The target is the flagellar protein FliT from Gluconobacter.

Target sequence: MAQVELAVLLEGMAMQYAKAFSECRRLEAILLDACCQKEGTSLQGLDVLMQELEQMSVLCHRLSMQSDVQGVQISDRAIEHLTLSHLRGVLRGRPIASYAAGADVELF

Starting nanobody binder: QLQLVESGGGLVQAGGSMRLSCAASRNADIYLMGWHRQAPGKQRELVAKILLEHPEYADSVKGRFTISRDNTKNTVYLQMNSLKVEDTAVYYCAANMADDFNRYWGQGTQVTVSS

The predicted pose of the binder on its target:
Amino acid sequence: MAQVELAVLLEGMAMQYAKAFSECRRLEAILLDACCQKEGTSLQGLDVLMQELEQMSVLCHRLSMQSDVQGVQISDRAIEHLTLSHLRGVLRGRPIASYAAGADVELF
Amino acid sequence: QLQLVESGGGLVQAGGSMRLSCAASRNADIYLMGWHRQAPGKQRELVAKILLEHPEYADSVKGRFTISRDNTKNTVYLQMNSLKVEDTAVYYCAANMADDFNRYWGQGTQVTVSS
Repeated sequence: MAQVELAVLLEGMAMQYAKAFSECRRLEAILLDACCQKEGTSLQGLDVLMQELEQMSVLCHRLSMQSDVQGVQISDRAIEHLTLSHLRGVLRGRPIASYAAGADVELF
Repeated sequence: QLQLVESGGGLVQAGGSMRLSCAASRNADIYLMGWHRQAPGKQRELVAKILLEHPEYADSVKGRFTISRDNTKNTVYLQMNSLKVEDTAVYYCAANMADDFNRYWGQGTQVTVSS
């Protein structure tokens, strides 16, 4: 019966939302530099998405530190069904085996 | 590979202040940085962490410690005020990069609080 710490799961979620937020910021900068201040629905949608990702990141980050979350264990089953292996690793708070071997520290 | 180098530790009297620094070896996208500490005979524990620009603290240090990030990137600080003898520990800097599953650790810096 596999268990995961809720605080670790929440920290992993916070990191994933922060990553997505940062990617969106980078894309926004590229688009604005390339397109001379053109207003469009896609840029408007990107701004809304960035706000949501940042808020979700902050929420998960804050929750990961709350005392009533510390020590709580939950079943690993929901994480197990995720198809992205790196995401399963981050949410479990440990690298997966293919990234844990010597050559596995290469990440790109 | 990311290298983290802590500095600023030493001996301080109870009630005093100390500032720790942690410099990262490269200009990578580092999302989460933090400080952990390990007292003799105890497990390493989280002290503070900062995700992007949003800090969070362990209950034991709230109001006394402040984590911050250099706007020019790659350096995180821990300002420790109102130090207590129980804050004595080796303090470790930790970081996670944007696309890395591993947490990177510094070598640690000793903080000793004398009464």

All structures and effects are computed rather than measured, with each effect reflecting how a model rates the predicted interface.

## Tyr31Arg, Pro55Lys, Tyr57Asp

Combining Tyr31Arg in the binder's CDR1 loop with Pro55Lys and Tyr57Asp in CDR2 (numbered sequentially along the chain) is predicted to diminish binding sharply. Tyr31 originally rests against target Ala18, Lys19 and Ser22, while the other two residues only graze FliT. Arginine might be repelled by Lys19, but the variant has no reliable pose, and no single mutation can be blamed. The starting design remains the template, the best design so far, on which the next variant is built.

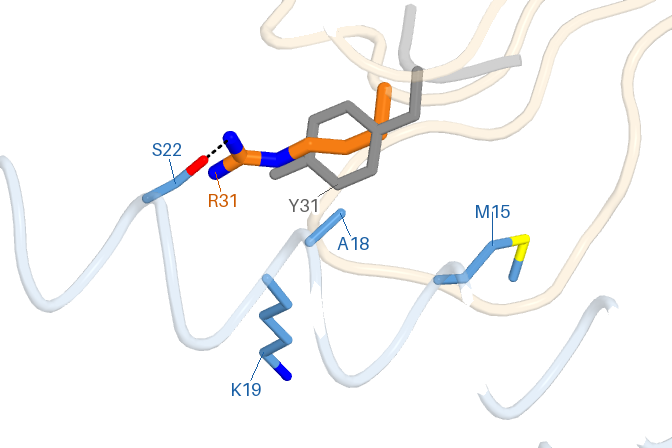
Tyr31Arg beside target Met15, Ala18, Lys19 and Ser22, with the old side chain gray, the new one orange and target residues blue. Dashes in these pictures mark polar contacts in a single prediction; the discussion ignores those that don't recur across predictions.

## Asp99Met

In CDR3, Asp99Met leaves predicted binding about the same and is not kept. The aspartate only brushes target Lys19, whereas methionine lies against target Arg26. The binder shifts, gaining contacts through its Ala98 but losing packing at its Leu32, Leu46 and Lys49, so the changes may cancel.

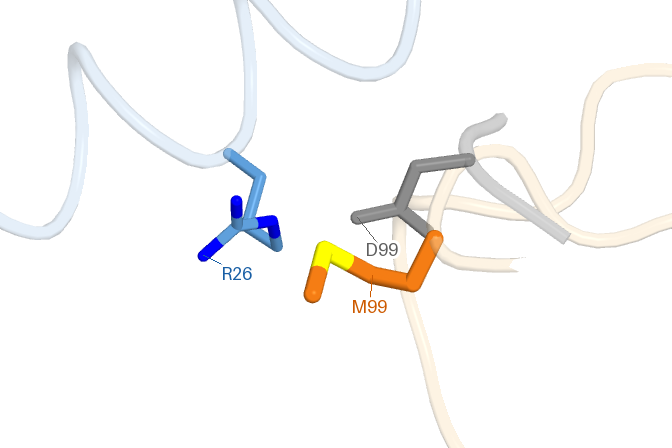
Asp99Met near target Arg26, with the old binder laid onto the new pose.

## Leu32Gly

The CDR1 mutation Leu32Gly is predicted to diminish binding, so leucine stays. In the template it sits against target Glu11 and Met15, and without it the binder cannot be placed confidently. Glycine removes the side chain and frees the backbone, either of which could be costly.

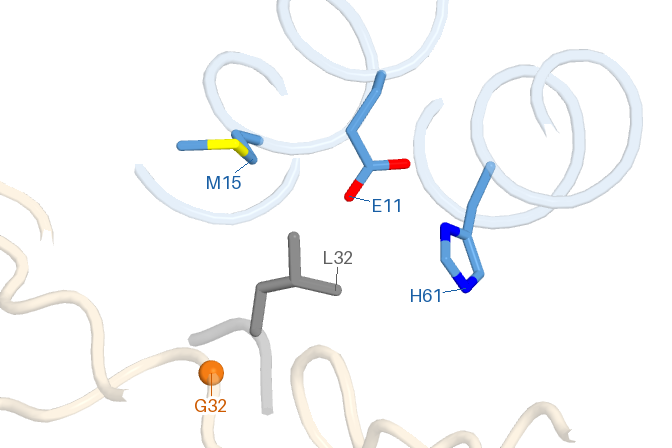
Leu32Gly with target Glu11, Met15 and His61.

## Tyr31Thr, Leu32Val, Asp100Ser

Predicted binding diminishes when Tyr31Thr and Leu32Val in CDR1 accompany Asp100Ser in CDR3, and the template stands. Binder Asp100 has no stable target contact, but the CDR1 pair covers the target helix from Glu11 to Ser22. Shorter side chains may reach that helix poorly, though there is no dependable pose to confirm this.

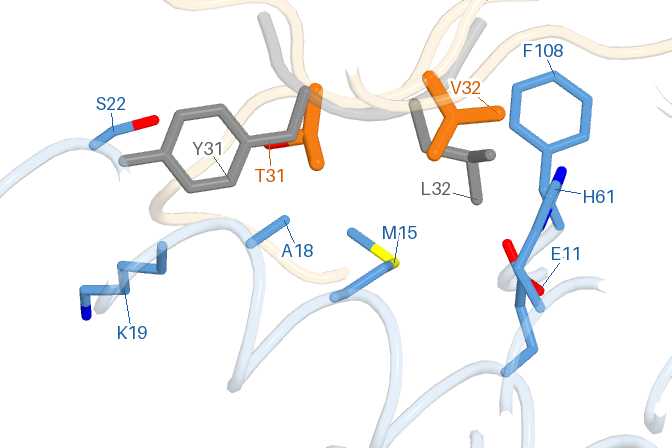
Tyr31Thr and Leu32Val with target residues including Glu11, Met15, Ala18 and Lys19.

## Tyr104Arg

Tyr104Arg, in CDR3, makes little difference to predicted binding and is set aside. Neither side chain holds a steady contact with FliT, which probably explains why such different chemistry is tolerated.

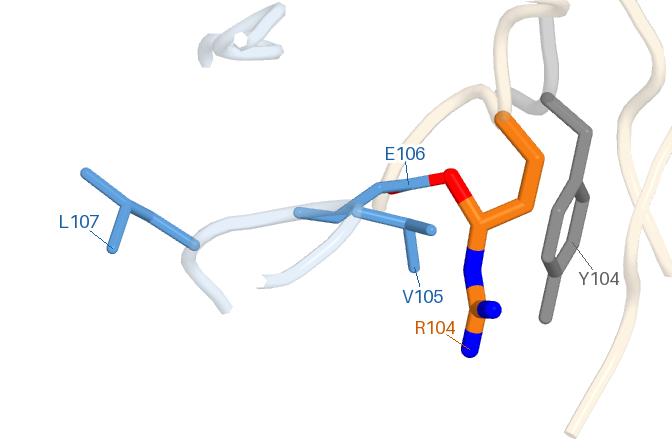
Tyr104Arg near target Val105, Glu106 and Leu107.

## Leu51Trp

With Leu51Trp in CDR2, predicted binding is essentially unchanged. Leucine spans two target helices, touching Ala14, Met15, Ala18 and His61. The larger tryptophan gives up Ala18 but reaches target Glu11 and Val58 and hydrogen-bonds to target Ser57. However, the pose moves, and losses including the salt bridge from binder Lys49 to target Glu11 may offset those gains. The template keeps leucine.

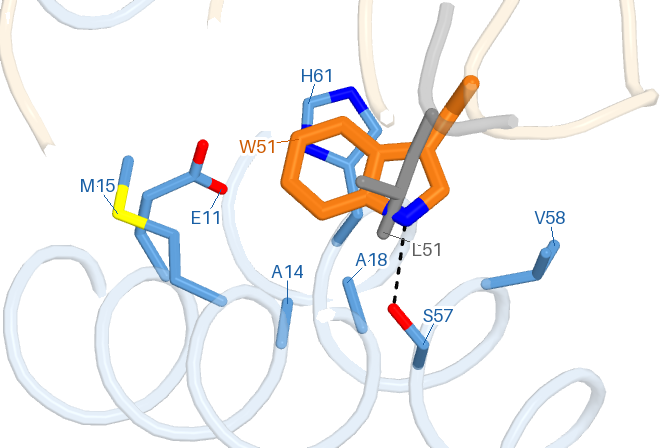
Leu51Trp among target Glu11, Ala14, Met15, Ala18, Ser57, Val58 and His61.

## Phe101Pro

The CDR3 mutation Phe101Pro is predicted to boost binding, and this variant becomes the template. Phenylalanine lies against target His86, Val90 and Pro95, whereas proline meets Gly89 and Arg94, where a target helix gives way to a loop. In the shifted pose, binder Asp99 also settles against target Lys19 and His86. Proline restricts the backbone, so it may favor a CDR3 shape that suits this surface.

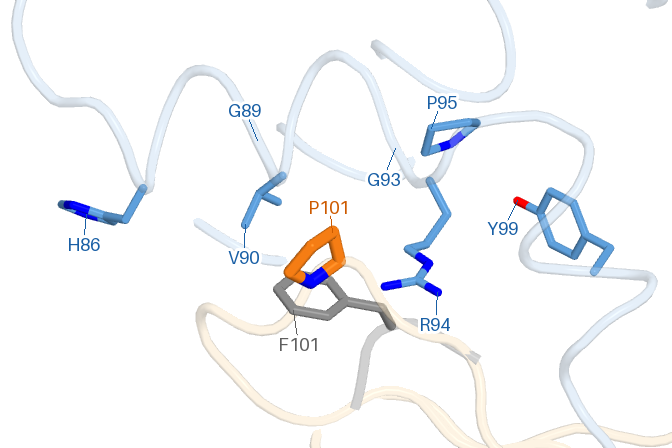
Phe101Pro with target residues including His86, Gly89, Val90, Arg94 and Pro95.

## Met97Thr

Met97Thr, also in CDR3, is predicted to diminish binding and is dropped. Both side chains only skim target Met15, so direct contacts do not explain the result. The pose shifts and binder Asp99 leaves target His86, suggesting that methionine may help support the loop.

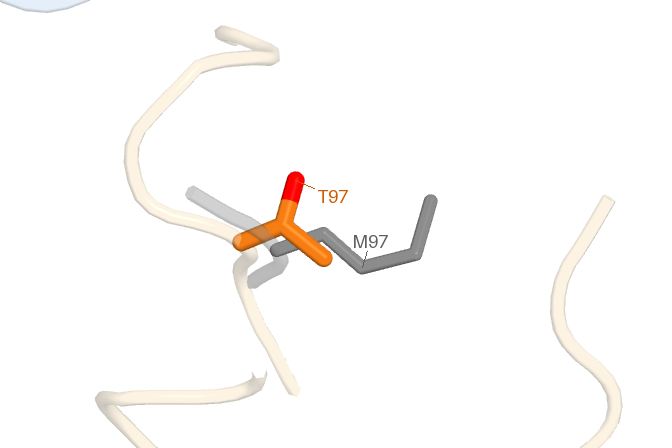
Met97Thr, with no target residue close enough to be drawn.

## Tyr31Leu, His54Tyr, Asn102Tyr

Together, Tyr31Leu, His54Tyr and Asn102Tyr, one in each CDR, are predicted to boost binding, and all enter the template. Binder Leu31 retains target Ala18 and Lys19 while trading Ser22 for the hydrophobic Met15. Binder Tyr54 preserves histidine's contacts, including a hydrogen bond to target Glu54, and adds packing against that glutamate. At binder position 102, a hydrogen bond to target Arg94 gives way to contact with target Leu107.

Better nonpolar packing may outweigh the contacts that binder Asp99 loses as the pose moves, but the credit cannot be divided among the mutations.

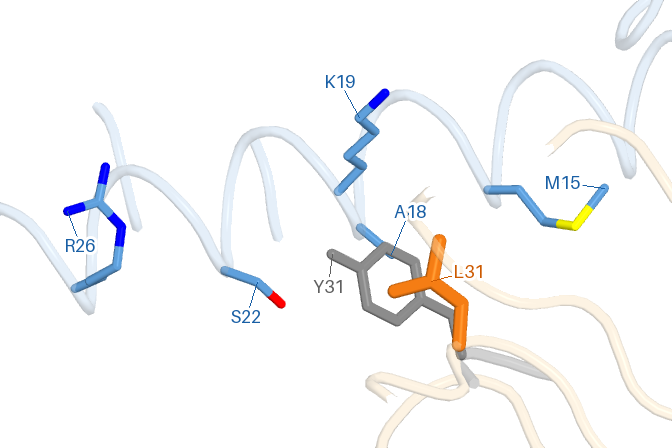
Tyr31Leu with target Met15, Ala18, Lys19, Ser22 and Arg26.

## Leu52Asp, Tyr54Phe, Tyr102Leu

A variant carrying Leu52Asp and Tyr54Phe in CDR2 and Tyr102Leu in CDR3 has diminished predicted binding and is not adopted. Binder Asp52 loses leucine's packing against target Ala18 and Phe21, a nonpolar patch ill suited to a charge. Binder Phe54, lacking a hydroxyl, loses the hydrogen bond to target Glu54. Either loss could matter, while binder Leu102 still finds partners in target Val105 and Leu107.

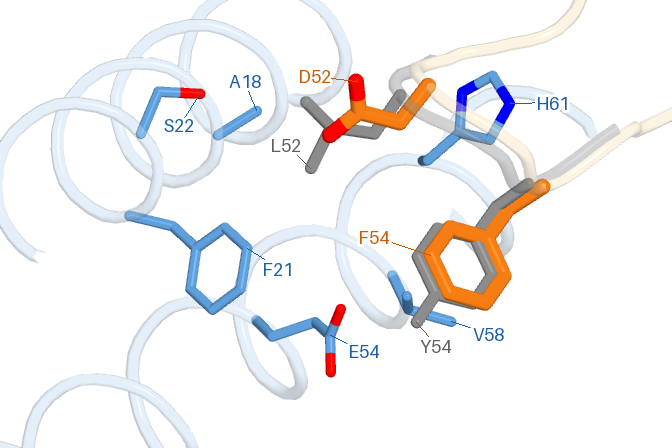
Tyr54Phe and Leu52Asp with target Ala18, Phe21, Ser22, Glu54, Val58 and His61.

## Ile50His, Tyr102Val, Arg103Trp

Ile50His in CDR2, joined by Tyr102Val and Arg103Trp in CDR3, is predicted to diminish binding greatly, leaving the template as it is. Binder Tyr102 and Arg103 lie against target Leu107 and Phe108 respectively, and binder Ile50 grazes target His61. None of the replacements keeps a stable contact. Releasing the target's tail may contribute, as may disturbing CDR2 with a polar ring.

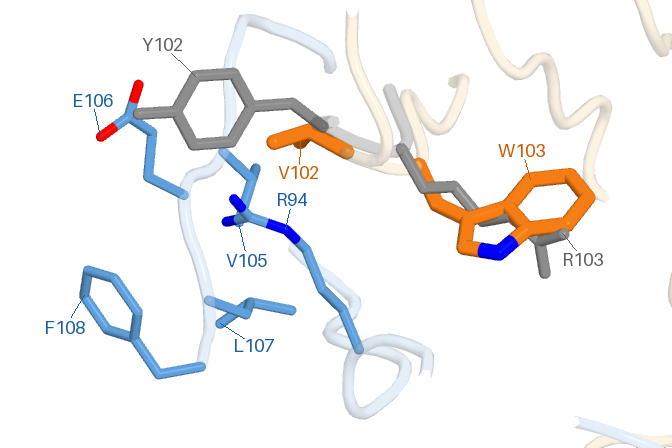
Tyr102Val and Arg103Trp with target Arg94 and Val105 through Phe108.

## Asn96Arg

In CDR3, Asn96Arg is predicted to boost binding and is carried forward. Asparagine simply rests against target Met15. Arginine keeps that contact and adds a salt bridge to target Glu11 and a hydrogen bond to the backbone of target Val90. Its long stem and charged tip seem well matched to this mixed surface.

The pose also adjusts, forming salt bridges from binder Glu53 to target Arg25 and from binder Asp99 to target Lys19. Meanwhile, binder Leu31 and Tyr102 leave target Ala18 and Leu107 respectively.

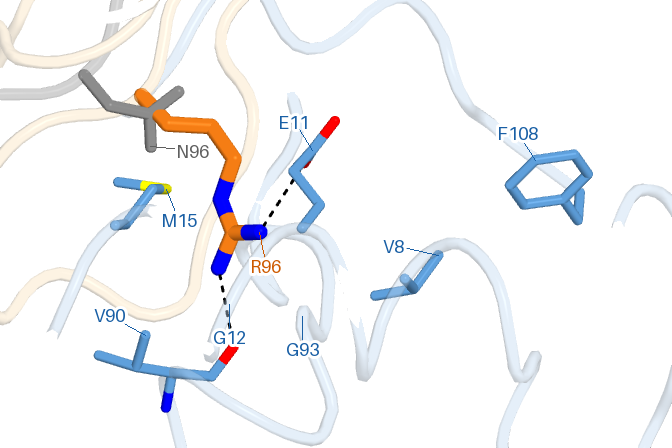
Asn96Arg with target residues including Glu11, Met15 and Val90.

## Leu31Ile

Predicted binding holds about level with Leu31Ile in CDR1, and the template retains leucine. Isoleucine keeps target Met15 but loses Lys19. Binder Leu32 also parts from Met15 and binder Glu53 loses its salt bridge, so these particular contacts appear dispensable here.

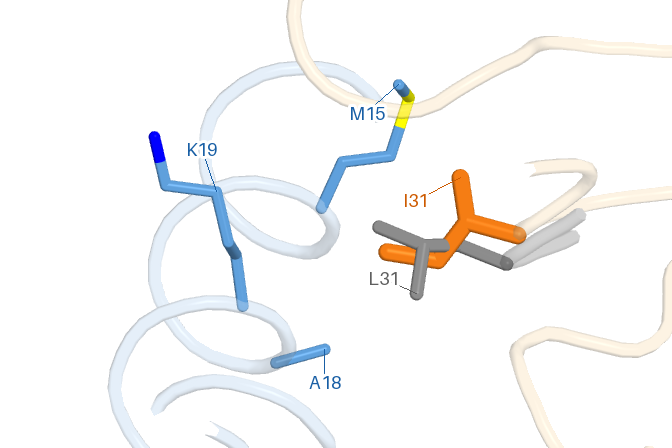
Leu31Ile beside target Met15, Ala18 and Lys19.

## Ile50Pro, Tyr57Asp, Arg103Gly

Introducing Ile50Pro and Tyr57Asp in CDR2 with Arg103Gly in CDR3 is predicted to diminish binding severely, and none is kept. No trustworthy pose emerges. Glycine cannot reproduce the salt bridge from binder Arg103 to target Glu11. The other positions hardly touch FliT, although proline or a new charge could distort CDR2. Tyr57Asp appears in an earlier, similarly poor variant, but is never tested alone.

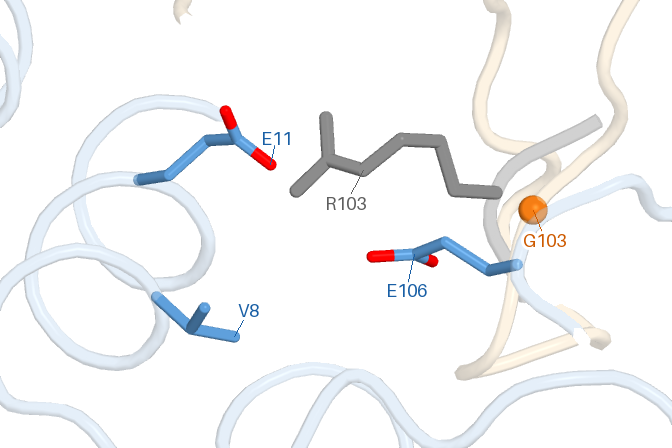
Arg103Gly near target Val8, Glu11 and Glu106, with the variant laid onto the template's pose.

## Arg96Tyr, Met97Thr, Pro101Asn

The CDR3 combination of Arg96Tyr, Met97Thr and Pro101Asn is predicted to diminish binding, so the template is unchanged. Binder Tyr96 keeps target Met15 and hydrogen-bonds to target Gln16, but loses arginine's links to Glu11 and Val90. In the shifted pose, binder Asn101 exchanges proline's contacts with target Gly89 and Arg94 for others, including a hydrogen bond to target Lys19. Since Met97Thr is unfavorable alone, the cost of the other two mutations is uncertain.

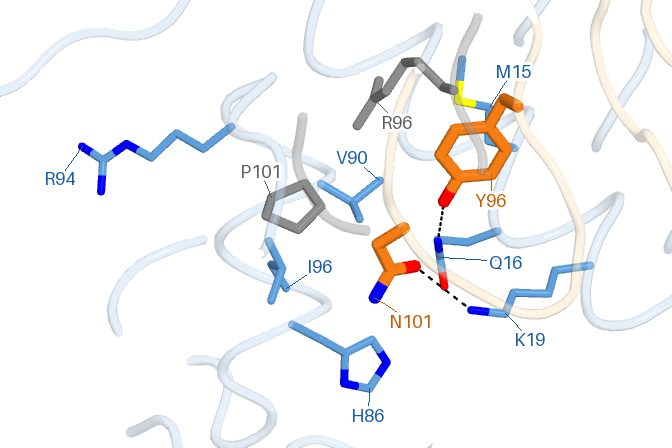
Arg96Tyr and Pro101Asn with target Met15, Gln16, Lys19, His86, Val90, Arg94 and Ile96.

## Tyr102Lys

Tyr102Lys in CDR3 has no clear effect on predicted binding and is not retained. In the current template, tyrosine lies along target Arg94, Pro95 and Ile96, whereas lysine finds no lasting partner. That packing apparently contributes little.

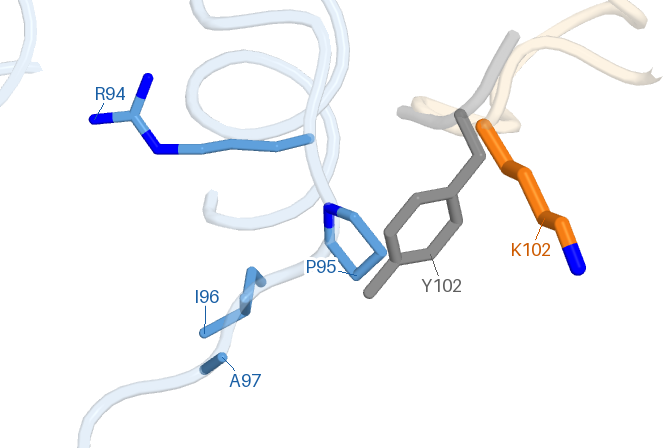
Tyr102Lys beside target Arg94, Pro95, Ile96 and Ala97.

## Leu52Asn

Binding is predicted to stay much the same with Leu52Asn in CDR2, and leucine remains. Contact with target Ala18 fades and binder Glu53 loses its salt bridge. New contacts, including binder Arg96 against target Glu11 and binder Arg103 against target Val8, may compensate. Position 52 therefore need not be hydrophobic in this template.

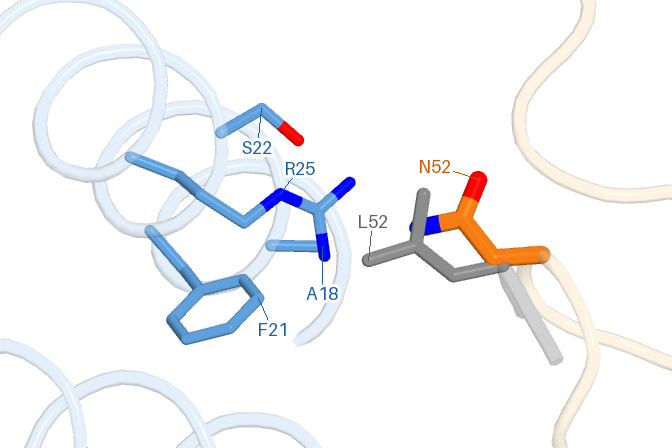
Leu52Asn with target Ala18, Phe21, Ser22 and Arg25.

## Arg96Met

The CDR3 mutation Arg96Met is predicted to diminish binding sharply, so arginine stays. Methionine still touches target Met15 but makes neither the salt bridge to target Glu11 nor the hydrogen bond to target Val90. The pose shifts, and binder Leu51, Glu53 and Asp99 lose contacts too. Alongside the asparagine and tyrosine results, this suggests that arginine's charged, hydrogen-bonding tip matters more than length alone.

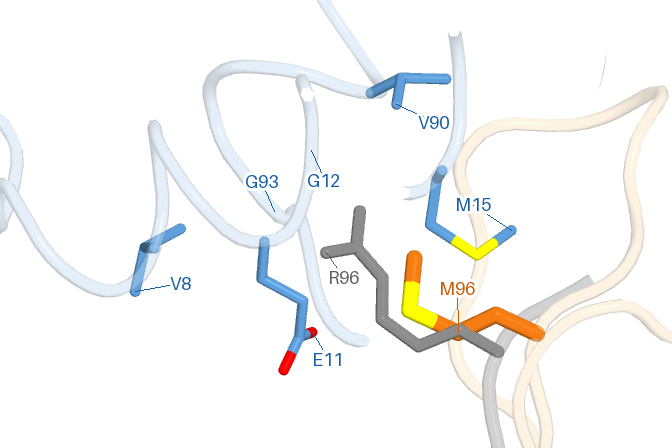
Arg96Met with target Val8, Glu11, Gly12, Met15, Val90 and Gly93.

## The resulting design

The best design overall is the Asn96Arg variant, which also carries Tyr31Leu, His54Tyr, Phe101Pro and Asn102Tyr. It is predicted to bind far better than the start, with moderate confidence in the modelled interface.

Final sequence: QLQLVESGGGLVQAGGSMRLSCAASRNADILLMGWHRQAPGKQRELVAKILLEYPEYADSVKGRFTISRDNTKNTVYLQMNSLKVEDTAVYYCAARMADDPYRYWGQGTQVTVSS

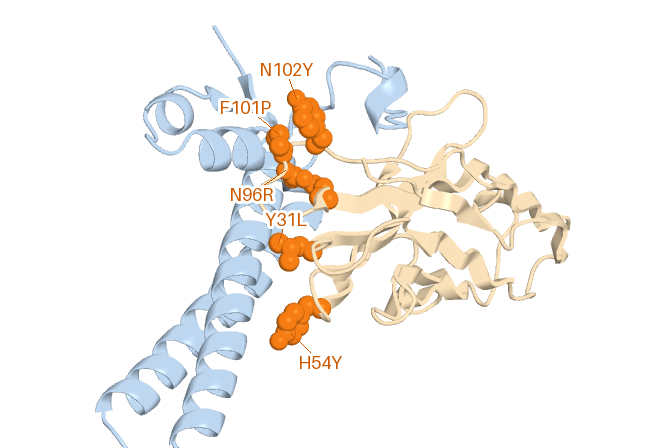
The whole final complex, with the target pale blue, the binder pale orange and side chains that differ from the start as orange spheres.

## What FliT wants from a binder

The predictions favor nonpolar packing around target Met15 and positive charge around target Glu11. Binder Leu31, Leu32 and Leu51 supply the packing, while Lys49, Arg96 and Arg103 supply the charge. The clearest single-mutation evidence supports arginine at binder position 96 and proline at 101, along with keeping Leu32 and Met97.

On the neighboring helix, binder Tyr54 hydrogen-bonds to target Glu54, binder Glu56 pairs with target Arg62, and framework Leu46 of the binder covers target Met65, though their individual contributions are untested. There is some latitude elsewhere in the binder, where Ile31, Trp51, Asn52, Met99, Lys102 and Arg104 are each tolerated in the template tested.

The predictions disfavor removing the charge at binder position 96, placing glycine at 32 or placing threonine at 97. Combinations that alter binder Ile50, Tyr57 or Arg103 fare especially poorly, so those residues are best preserved until tested separately.